A nanobody against the RRM domain of human ESRP2

The surface covered by the starting nanobody was a small patch of strand and loop on an RNA recognition motif (RRM) of human epithelial splicing regulatory protein 2. There, a methionine and a tyrosine lay among positively charged side chains.

Target sequence: VILRLRGLPFSAGPTDVLGFLGPECPVTGGTEGLLFVRHPDGRPTGDAFALFACEELAQAALRRHKGMLGKRYIELFRSTA

Starting nanobody: QVQLVETGGGLVQPGGSLRLSCTASGYTFSSYKMNWVRQAPGKGLEWLSGIKASTGTTYYVDSVKGRFTISRDNAKNTLYLQMNSLQPDDTAVYFCAREAKDDGGGYLDYWGQGTQVTVSS

Structure prediction before any mutation:
């Protein structure tokens, strides 16, 4: 199951995303299950995709929707791609 | 200069209600999305609720949906949070915060000083 994260700080790295999700929402393969979206020139967009092994883990991660990372709330959506 | 001032916090028994107010100045209040965020003792920031500019759509975190109601009065430059069925886990400092425009969404650029809500028997 793939979820999309939106609103990440441009400085956010894989460890920041895993920390935001927390130990109860493991991403498949850890940092390898994350894909950060970038503009053609390489600049971050603030979007990332996260791979989850099953629906139960994806549901746990969706409960973090609008959770705070610093002074930003992060949105999570189901992905069709 | 942007200023946000929260009032209405206090001590309440479990099951009780409180209404928080946030008075805004120094900007065009009606043109900004506004949010409530809380911080429980020893915990991180928790976004609770947001309301779009004007009398727009409201949003809530699941843990407060059905118990808390966000509203705004643009004529009075005031944001409100009606909190019902309060429980000890709702004990926190409650902040109102303005949502930045043109920043990819989600960034809260100005915050009030916070108001303490304590739920205890």
């Amino acid at each position: 199951v793939i979820l999309r994260l939106r609103g990440l700080p441009f400085s956010a790295g894989p460890t920041d995303v895993l920390g935001f999700l927390g130990p109860e929402c493991p991403v498949t393969g850890g940092t390898e299950g994350l894909l950060f979206v970038r503009h053609p020139d390489g600049r971050p967009t603030g979007d990332a995709f996260a791979l989850f092994a099953c629906e139960e883990l994806a549901q746990a991660a969706l409960r973090r929707h609008k959770g705070m990372l610093g002074k930003r709330y992060i949105e999570l959506f189901r992905s069709t791609a | 200069q942007v200023q946000l001032v929260e009032t209405g916090g206090g001590l309440v028994q479990p099951g009780g209600s409180l209404r928080l107010s946030c008075t805004a100045s120094g900007y065009t209040f009606s043109s900004y999305k506004m949010n409530w965020v809380r911080q429980a003792p020893g915990k991180g920031l928790e976004w609770l609720s947001g309301i779009k500019a004007s009398t727009g759509t409201t949003y809530y975190v699941d843990s407060v949906k059905g118990r808390f109601t966000i509203s705004r009065d643009n004529a009075k430059n005031t944001l409100y949070l009606q909190m019902n069925s309060l429980q000890p886990d709702d004990t926190a400092v409650y902040f109102c915060a303005r949502e930045a425009k043109d920043d990819g969404g989600g960034y809260l650029d100005y915050w009030g000083q916070g108001t303490q809500v304590t739920v205890s028997s």

Numbering runs sequentially along each chain, with no antibody scheme. Binder framework residues L45, W47 and W111 gathered around target M68, while CDR3, the third binding loop, ran along target K71, R72 and Y73. All structures were modelled, and each change's effect on binding was computed rather than measured.

1. The first variant combined D to Q at position 103 with L to F at position 108. Binder D103 had formed a salt bridge and a backbone hydrogen bond with target R72, while L108 lay against target Y73 and paired its backbone with K71. This was predicted to be a weaker binder than the starting design, which remained the current lead. No reliable pose emerged, so the lost charge pair was only one possible cause.

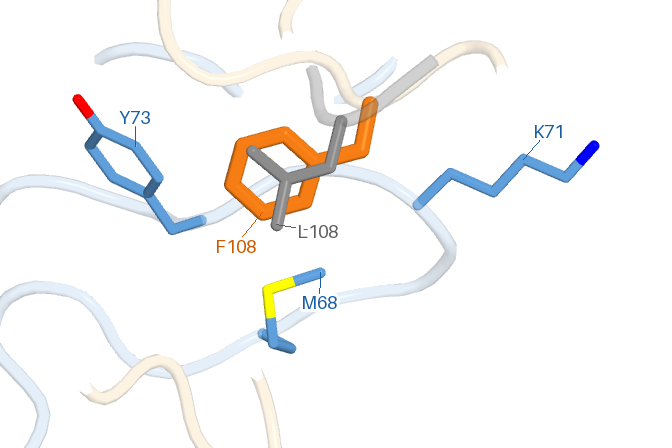
L to F at position 108 beside target M68, K71 and Y73, with the old side chain gray, the new one orange and target residues blue. Here and below, any dashes link polar atoms that lie close in one sampled model; a bond that most other predictions lack is treated as absent in the text.

2. Next came N to F at position 35, in CDR1, and G to Y at position 104, in CDR3. The asparagine had only grazed target Y73, and the glycine target G7 and R72. Together the substitutions raised predicted affinity, and both were carried forward. F35 now rested on target Y73. Y104 lay against target G7, F10, G46 and R72, hydrogen bonding to R72 and the backbone of L8. Both rings plausibly helped by covering underused surface, though their contributions could not be separated.

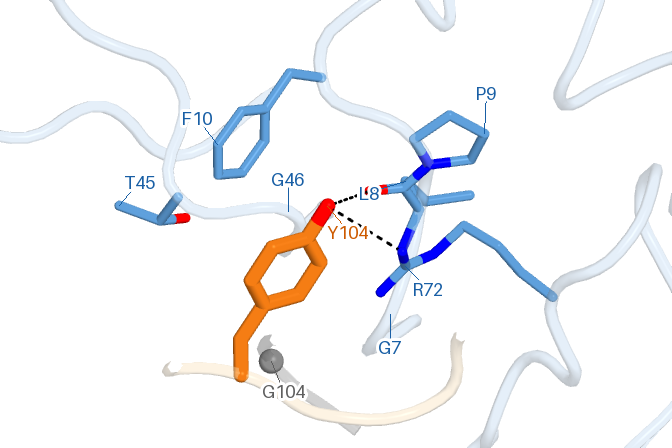
G to Y at position 104, with target G7, L8, F10, G46 and R72.

3. E to L at position 99 was paired with D to E at position 102, both in CDR3. E99 had leaned on target Y73 and hydrogen bonded to it, whereas D102 had no lasting contact. The variant was expected to fall far short of the current lead and was dropped. Its placement was uncertain, but a leucine side chain cannot hydrogen bond, making position 99 the likelier cause.

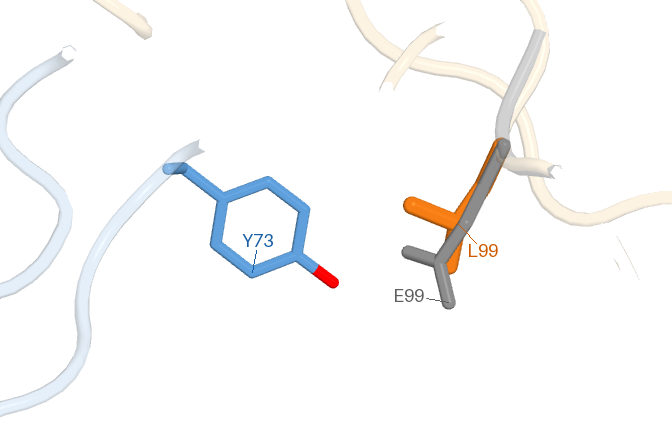
E to L at position 99 beside target Y73, with the variant overlaid on the earlier pose.

4. G to F at position 106 changed a CDR3 residue whose backbone had hydrogen bonded to that of target Y73. The variant lost a great deal of predicted affinity, so glycine stayed. The complex could not be modelled with confidence. Where two main chains approach so closely there may be no room for a side chain, or the loop may need a conformation that glycine adopts most easily.

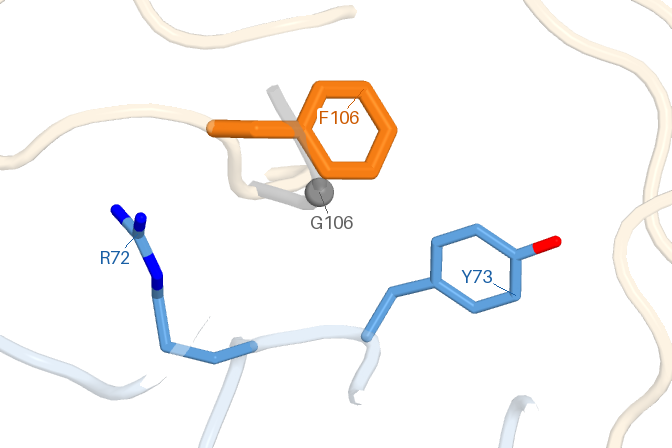
G to F at position 106, with target R72 and Y73.

5. Y to L at position 104 came with Y to E at position 107. Binder Y104 had reached the target loops around F10 and G46, and Y107 had lain across target K71 and R72. The result was modelled as a much weaker binder and set aside, with no dependable pose. Glutamate might seem suited to those basic neighbours, but any attraction apparently failed to offset the loss of both rings.

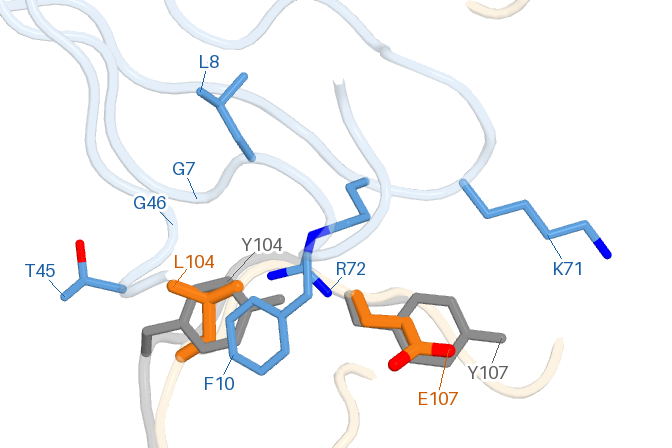
Y to L at position 104 and Y to E at position 107, with target G7, F10, G46, K71 and R72.

6. This variant carried D to W at position 102 and L to Q at position 108. D102 had no regular partner, while L108 had touched target Y73 and bonded to the backbone of K71. The pair sharply lowered computed affinity and was discarded. The binding geometry was unresolved, leaving either a polar group beside target Y73 or a bulky tryptophan disturbing CDR3 as a plausible cause.

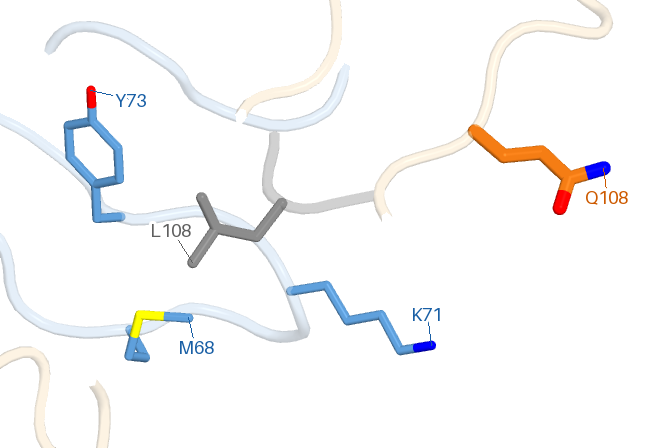
L to Q at position 108, overlaid on the earlier pose with target M68, K71 and Y73.

7. Y to L at position 104 was combined with G to M at position 106, replacing the ring on the target loops and the glycine paired with target Y73. The variant was expected to trail the current lead by a wide margin and was not kept. It found no convincing pose. Losing the glycine might have sufficed, as in variant 4, so the cost of leucine remained unknown.

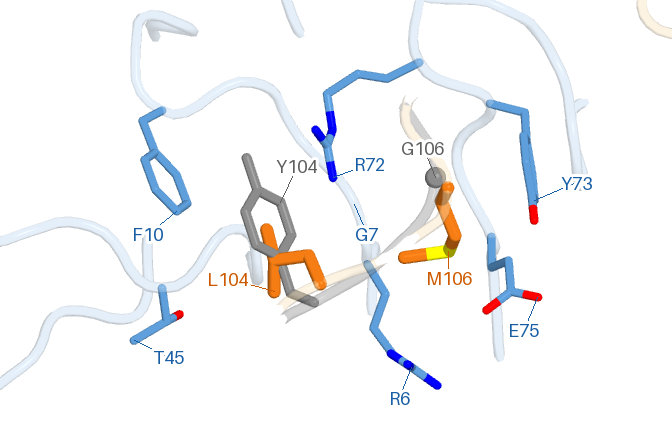
Y to L at position 104 and G to M at position 106, with target G7, F10, R72 and Y73.

8. S to N at position 30 accompanied Y to D at position 104. S30, in CDR1, had made no sustained contact, while Y104 had spanned target F10, G46 and R72. The variant lost much of its predicted affinity and was abandoned. Without a trustworthy pose, the simplest inference was that aspartate could not replace the ring's broad packing, even with target R72 nearby.

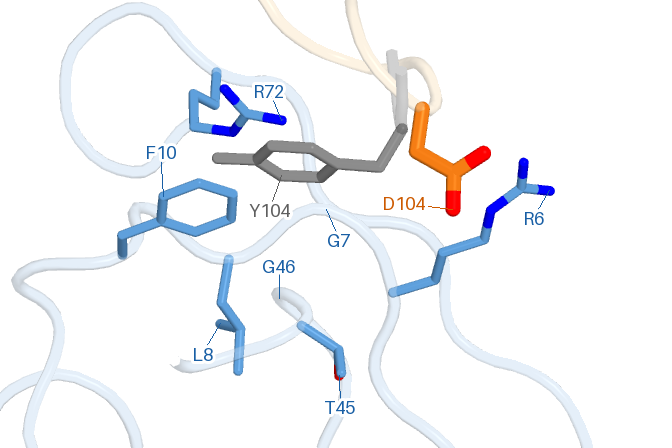
Y to D at position 104, with target G7, L8, F10, G46 and R72.

9. The next pair was Y to F at position 59, in CDR2, and Y to R at position 107. Y59 had just brushed target K66, and Y107 had covered target K71 and R72. This was a far weaker binder by prediction, and the current lead stood. No clear pose was obtained, though an arginine facing lysine and arginine would probably be repelled.

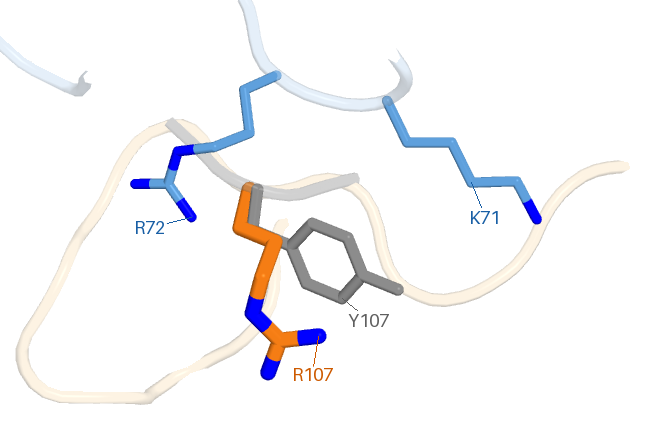
Y to R at position 107, overlaid on the earlier pose with target K71 and R72.

10. Y to E at position 59 was tried with D to N at position 102. The tyrosine had made glancing contact with target K66, and the aspartate had held no contact. These substitutions raised computed affinity, and the variant became the current lead. E59 formed a salt bridge with target K66, while N102 still had no steady partner. The charge pair was the natural explanation, although neither substitution was tested alone.

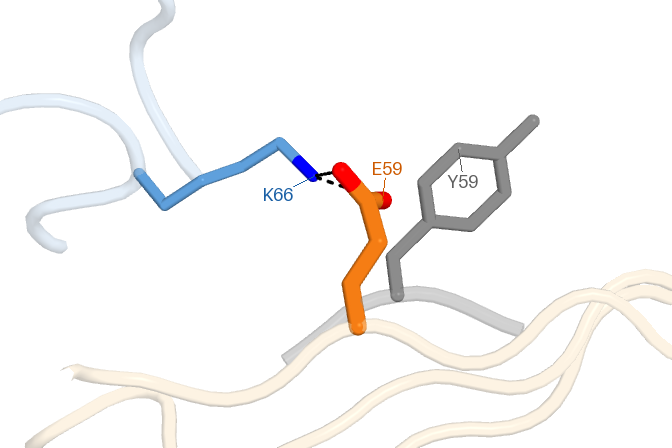
Y to E at position 59, with target K66.

11. F to I at position 35 replaced the CDR1 ring resting on target Y73. The variant was expected to roughly equal the current lead, and F35 was retained. Isoleucine scarcely reached target Y73, but binder K33 now hydrogen bonded to that tyrosine, while also nearing the like charge of target K66. Binder Y104 regained a hydrogen bond to target R72 that the current lead lacked. Either these shifts compensated, or the ring at position 35 mattered little.

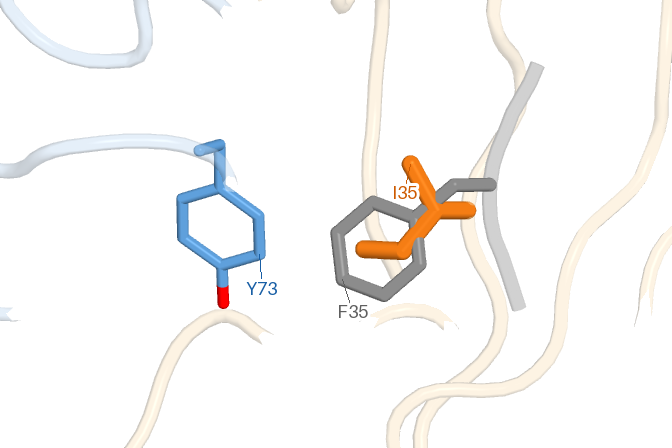
F to I at position 35, with target Y73.

12. T to K at position 58 altered a CDR2 residue with no persistent target contact. The variant kept about the same predicted affinity and was not adopted. Lysine found no partner either, suggesting that this side chain lay outside the interface despite adjoining binder E59.

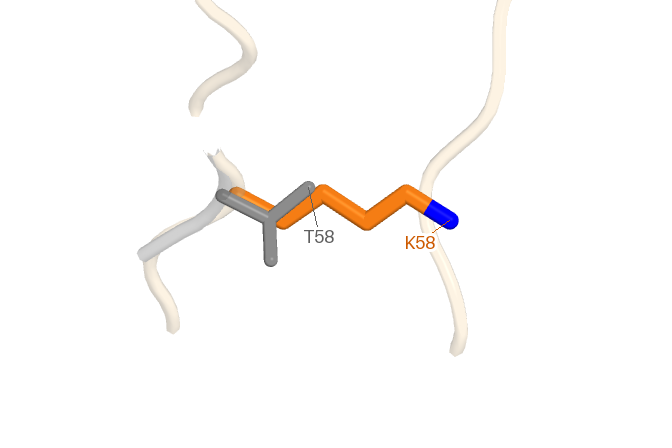
T to K at position 58, with no target residue near enough to draw.

13. E to Y at position 99 was joined by Y to T at position 104. E99 had hydrogen bonded to target Y73, and Y104 had nestled among target G7, L8, F10, G46 and R72. The variant was computed to be a much weaker binder and went no further. It could not be placed reliably. Crowding at position 99 and lost packing at position 104 could each have contributed.

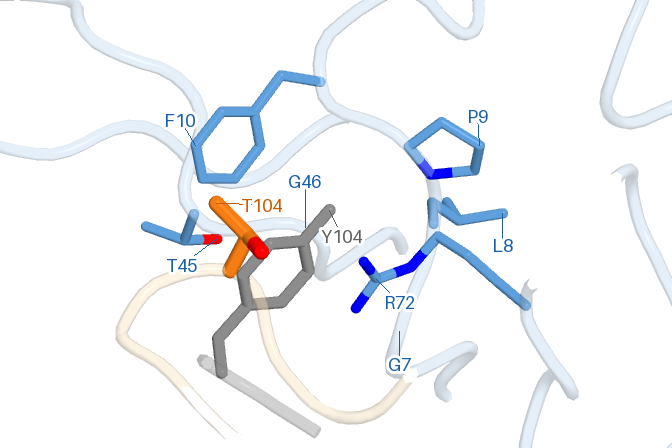
Y to T at position 104, overlaid on the earlier pose with target G7, L8, F10, G46 and R72.

14. G to E at position 106 again changed the residue paired with the backbone of target Y73. The substitution greatly lowered predicted affinity and was rejected. No firm pose resulted. That a flexible acid fared as poorly as phenylalanine pointed to a constraint of space or backbone shape rather than polarity.

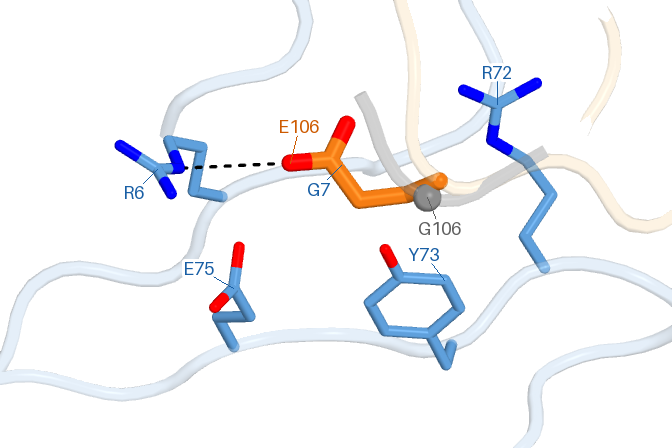
G to E at position 106, with target R6, G7, R72, Y73 and E75.

15. K to D at position 33 reversed the charge of a CDR1 residue with no stable target contact. The variant was expected to surpass the current lead and replaced it. D33 had no stable contact either, but binder Y104 gained a hydrogen bond to the backbone of target F10. Contacts at position 33 thus did not explain the gain. A better charge match to the basic patch was plausible, since K33 had approached target K66 in variant 11.

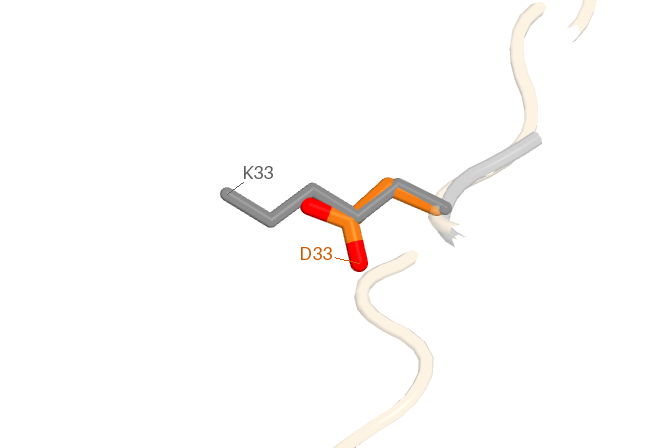
K to D at position 33, with no target residue near enough to draw.

16. D to W at position 103 was combined with G to Y at position 106. D103 had formed a salt bridge with target R72, and G106 a backbone hydrogen bond with target Y73. The variant suffered a large loss of modelled affinity, leaving the current lead in place. Its pose was indeterminate. The glycine substitution could have accounted for this, perhaps compounded by the missing acid.

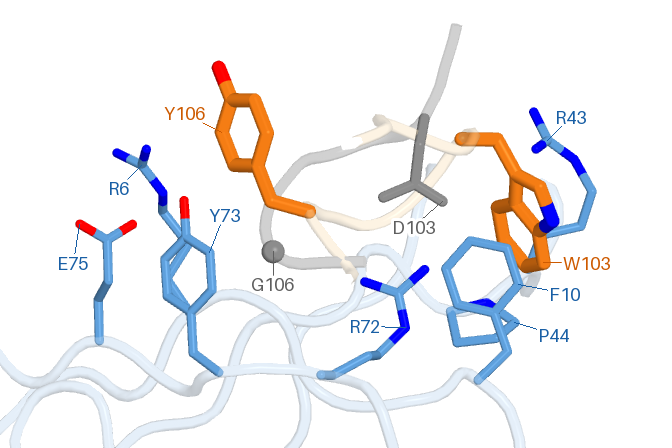
D to W at position 103 and G to Y at position 106, overlaid on the earlier pose with target R6, F10, R72 and Y73.

The best design was variant 15, which differed from the start by D33, F35, E59, N102 and Y104. It was predicted to bind far better than the starting nanobody, with moderate confidence in its modelled interface.

Final nanobody: QVQLVETGGGLVQPGGSLRLSCTASGYTFSSYDMFWVRQAPGKGLEWLSGIKASTGTTEYVDSVKGRFTISRDNAKNTLYLQMNSLQPDDTAVYFCAREAKNDYGGYLDYWGQGTQVTVSS

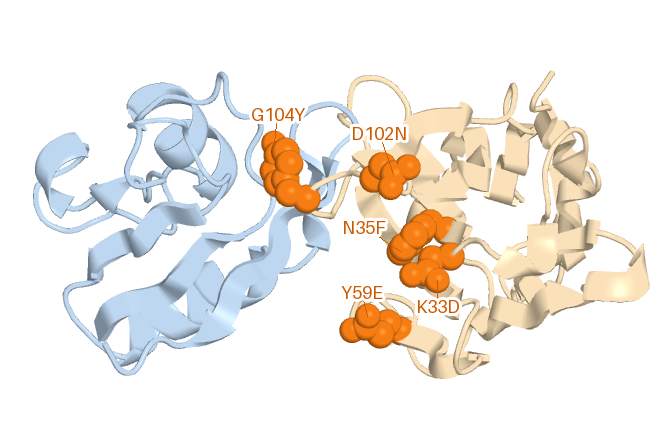
The final complex, with the target pale blue, the binder pale orange and side chains that differ from the start as orange spheres.

The predictions favored a binder that paired its CDR3 backbone with target K71 and Y73, keeping glycine at position 106. Binder L45, W47, L108 and W111 supplied hydrophobic packing around target M68, although the framework residues were never varied. The favored design also had tyrosine at position 104 against the target loops, tyrosine at 107 across target K71 and R72, and glutamate at 99 bonded to target Y73. Those preferences rested on paired substitutions and were less certain than that for glycine. Position 35 accepted either phenylalanine or isoleucine.

Around this core the predictions favored acids, with D103 facing target R72, E59 facing target K66, and D33 perhaps acting at a distance. Acids did not help everywhere, since variants placing them at 104, 106 or 107 were all computed to bind far worse. The models argued most directly against adding a side chain at 106, and more tentatively against removing the rings at 104 and 107 or replacing E99, D103 or L108.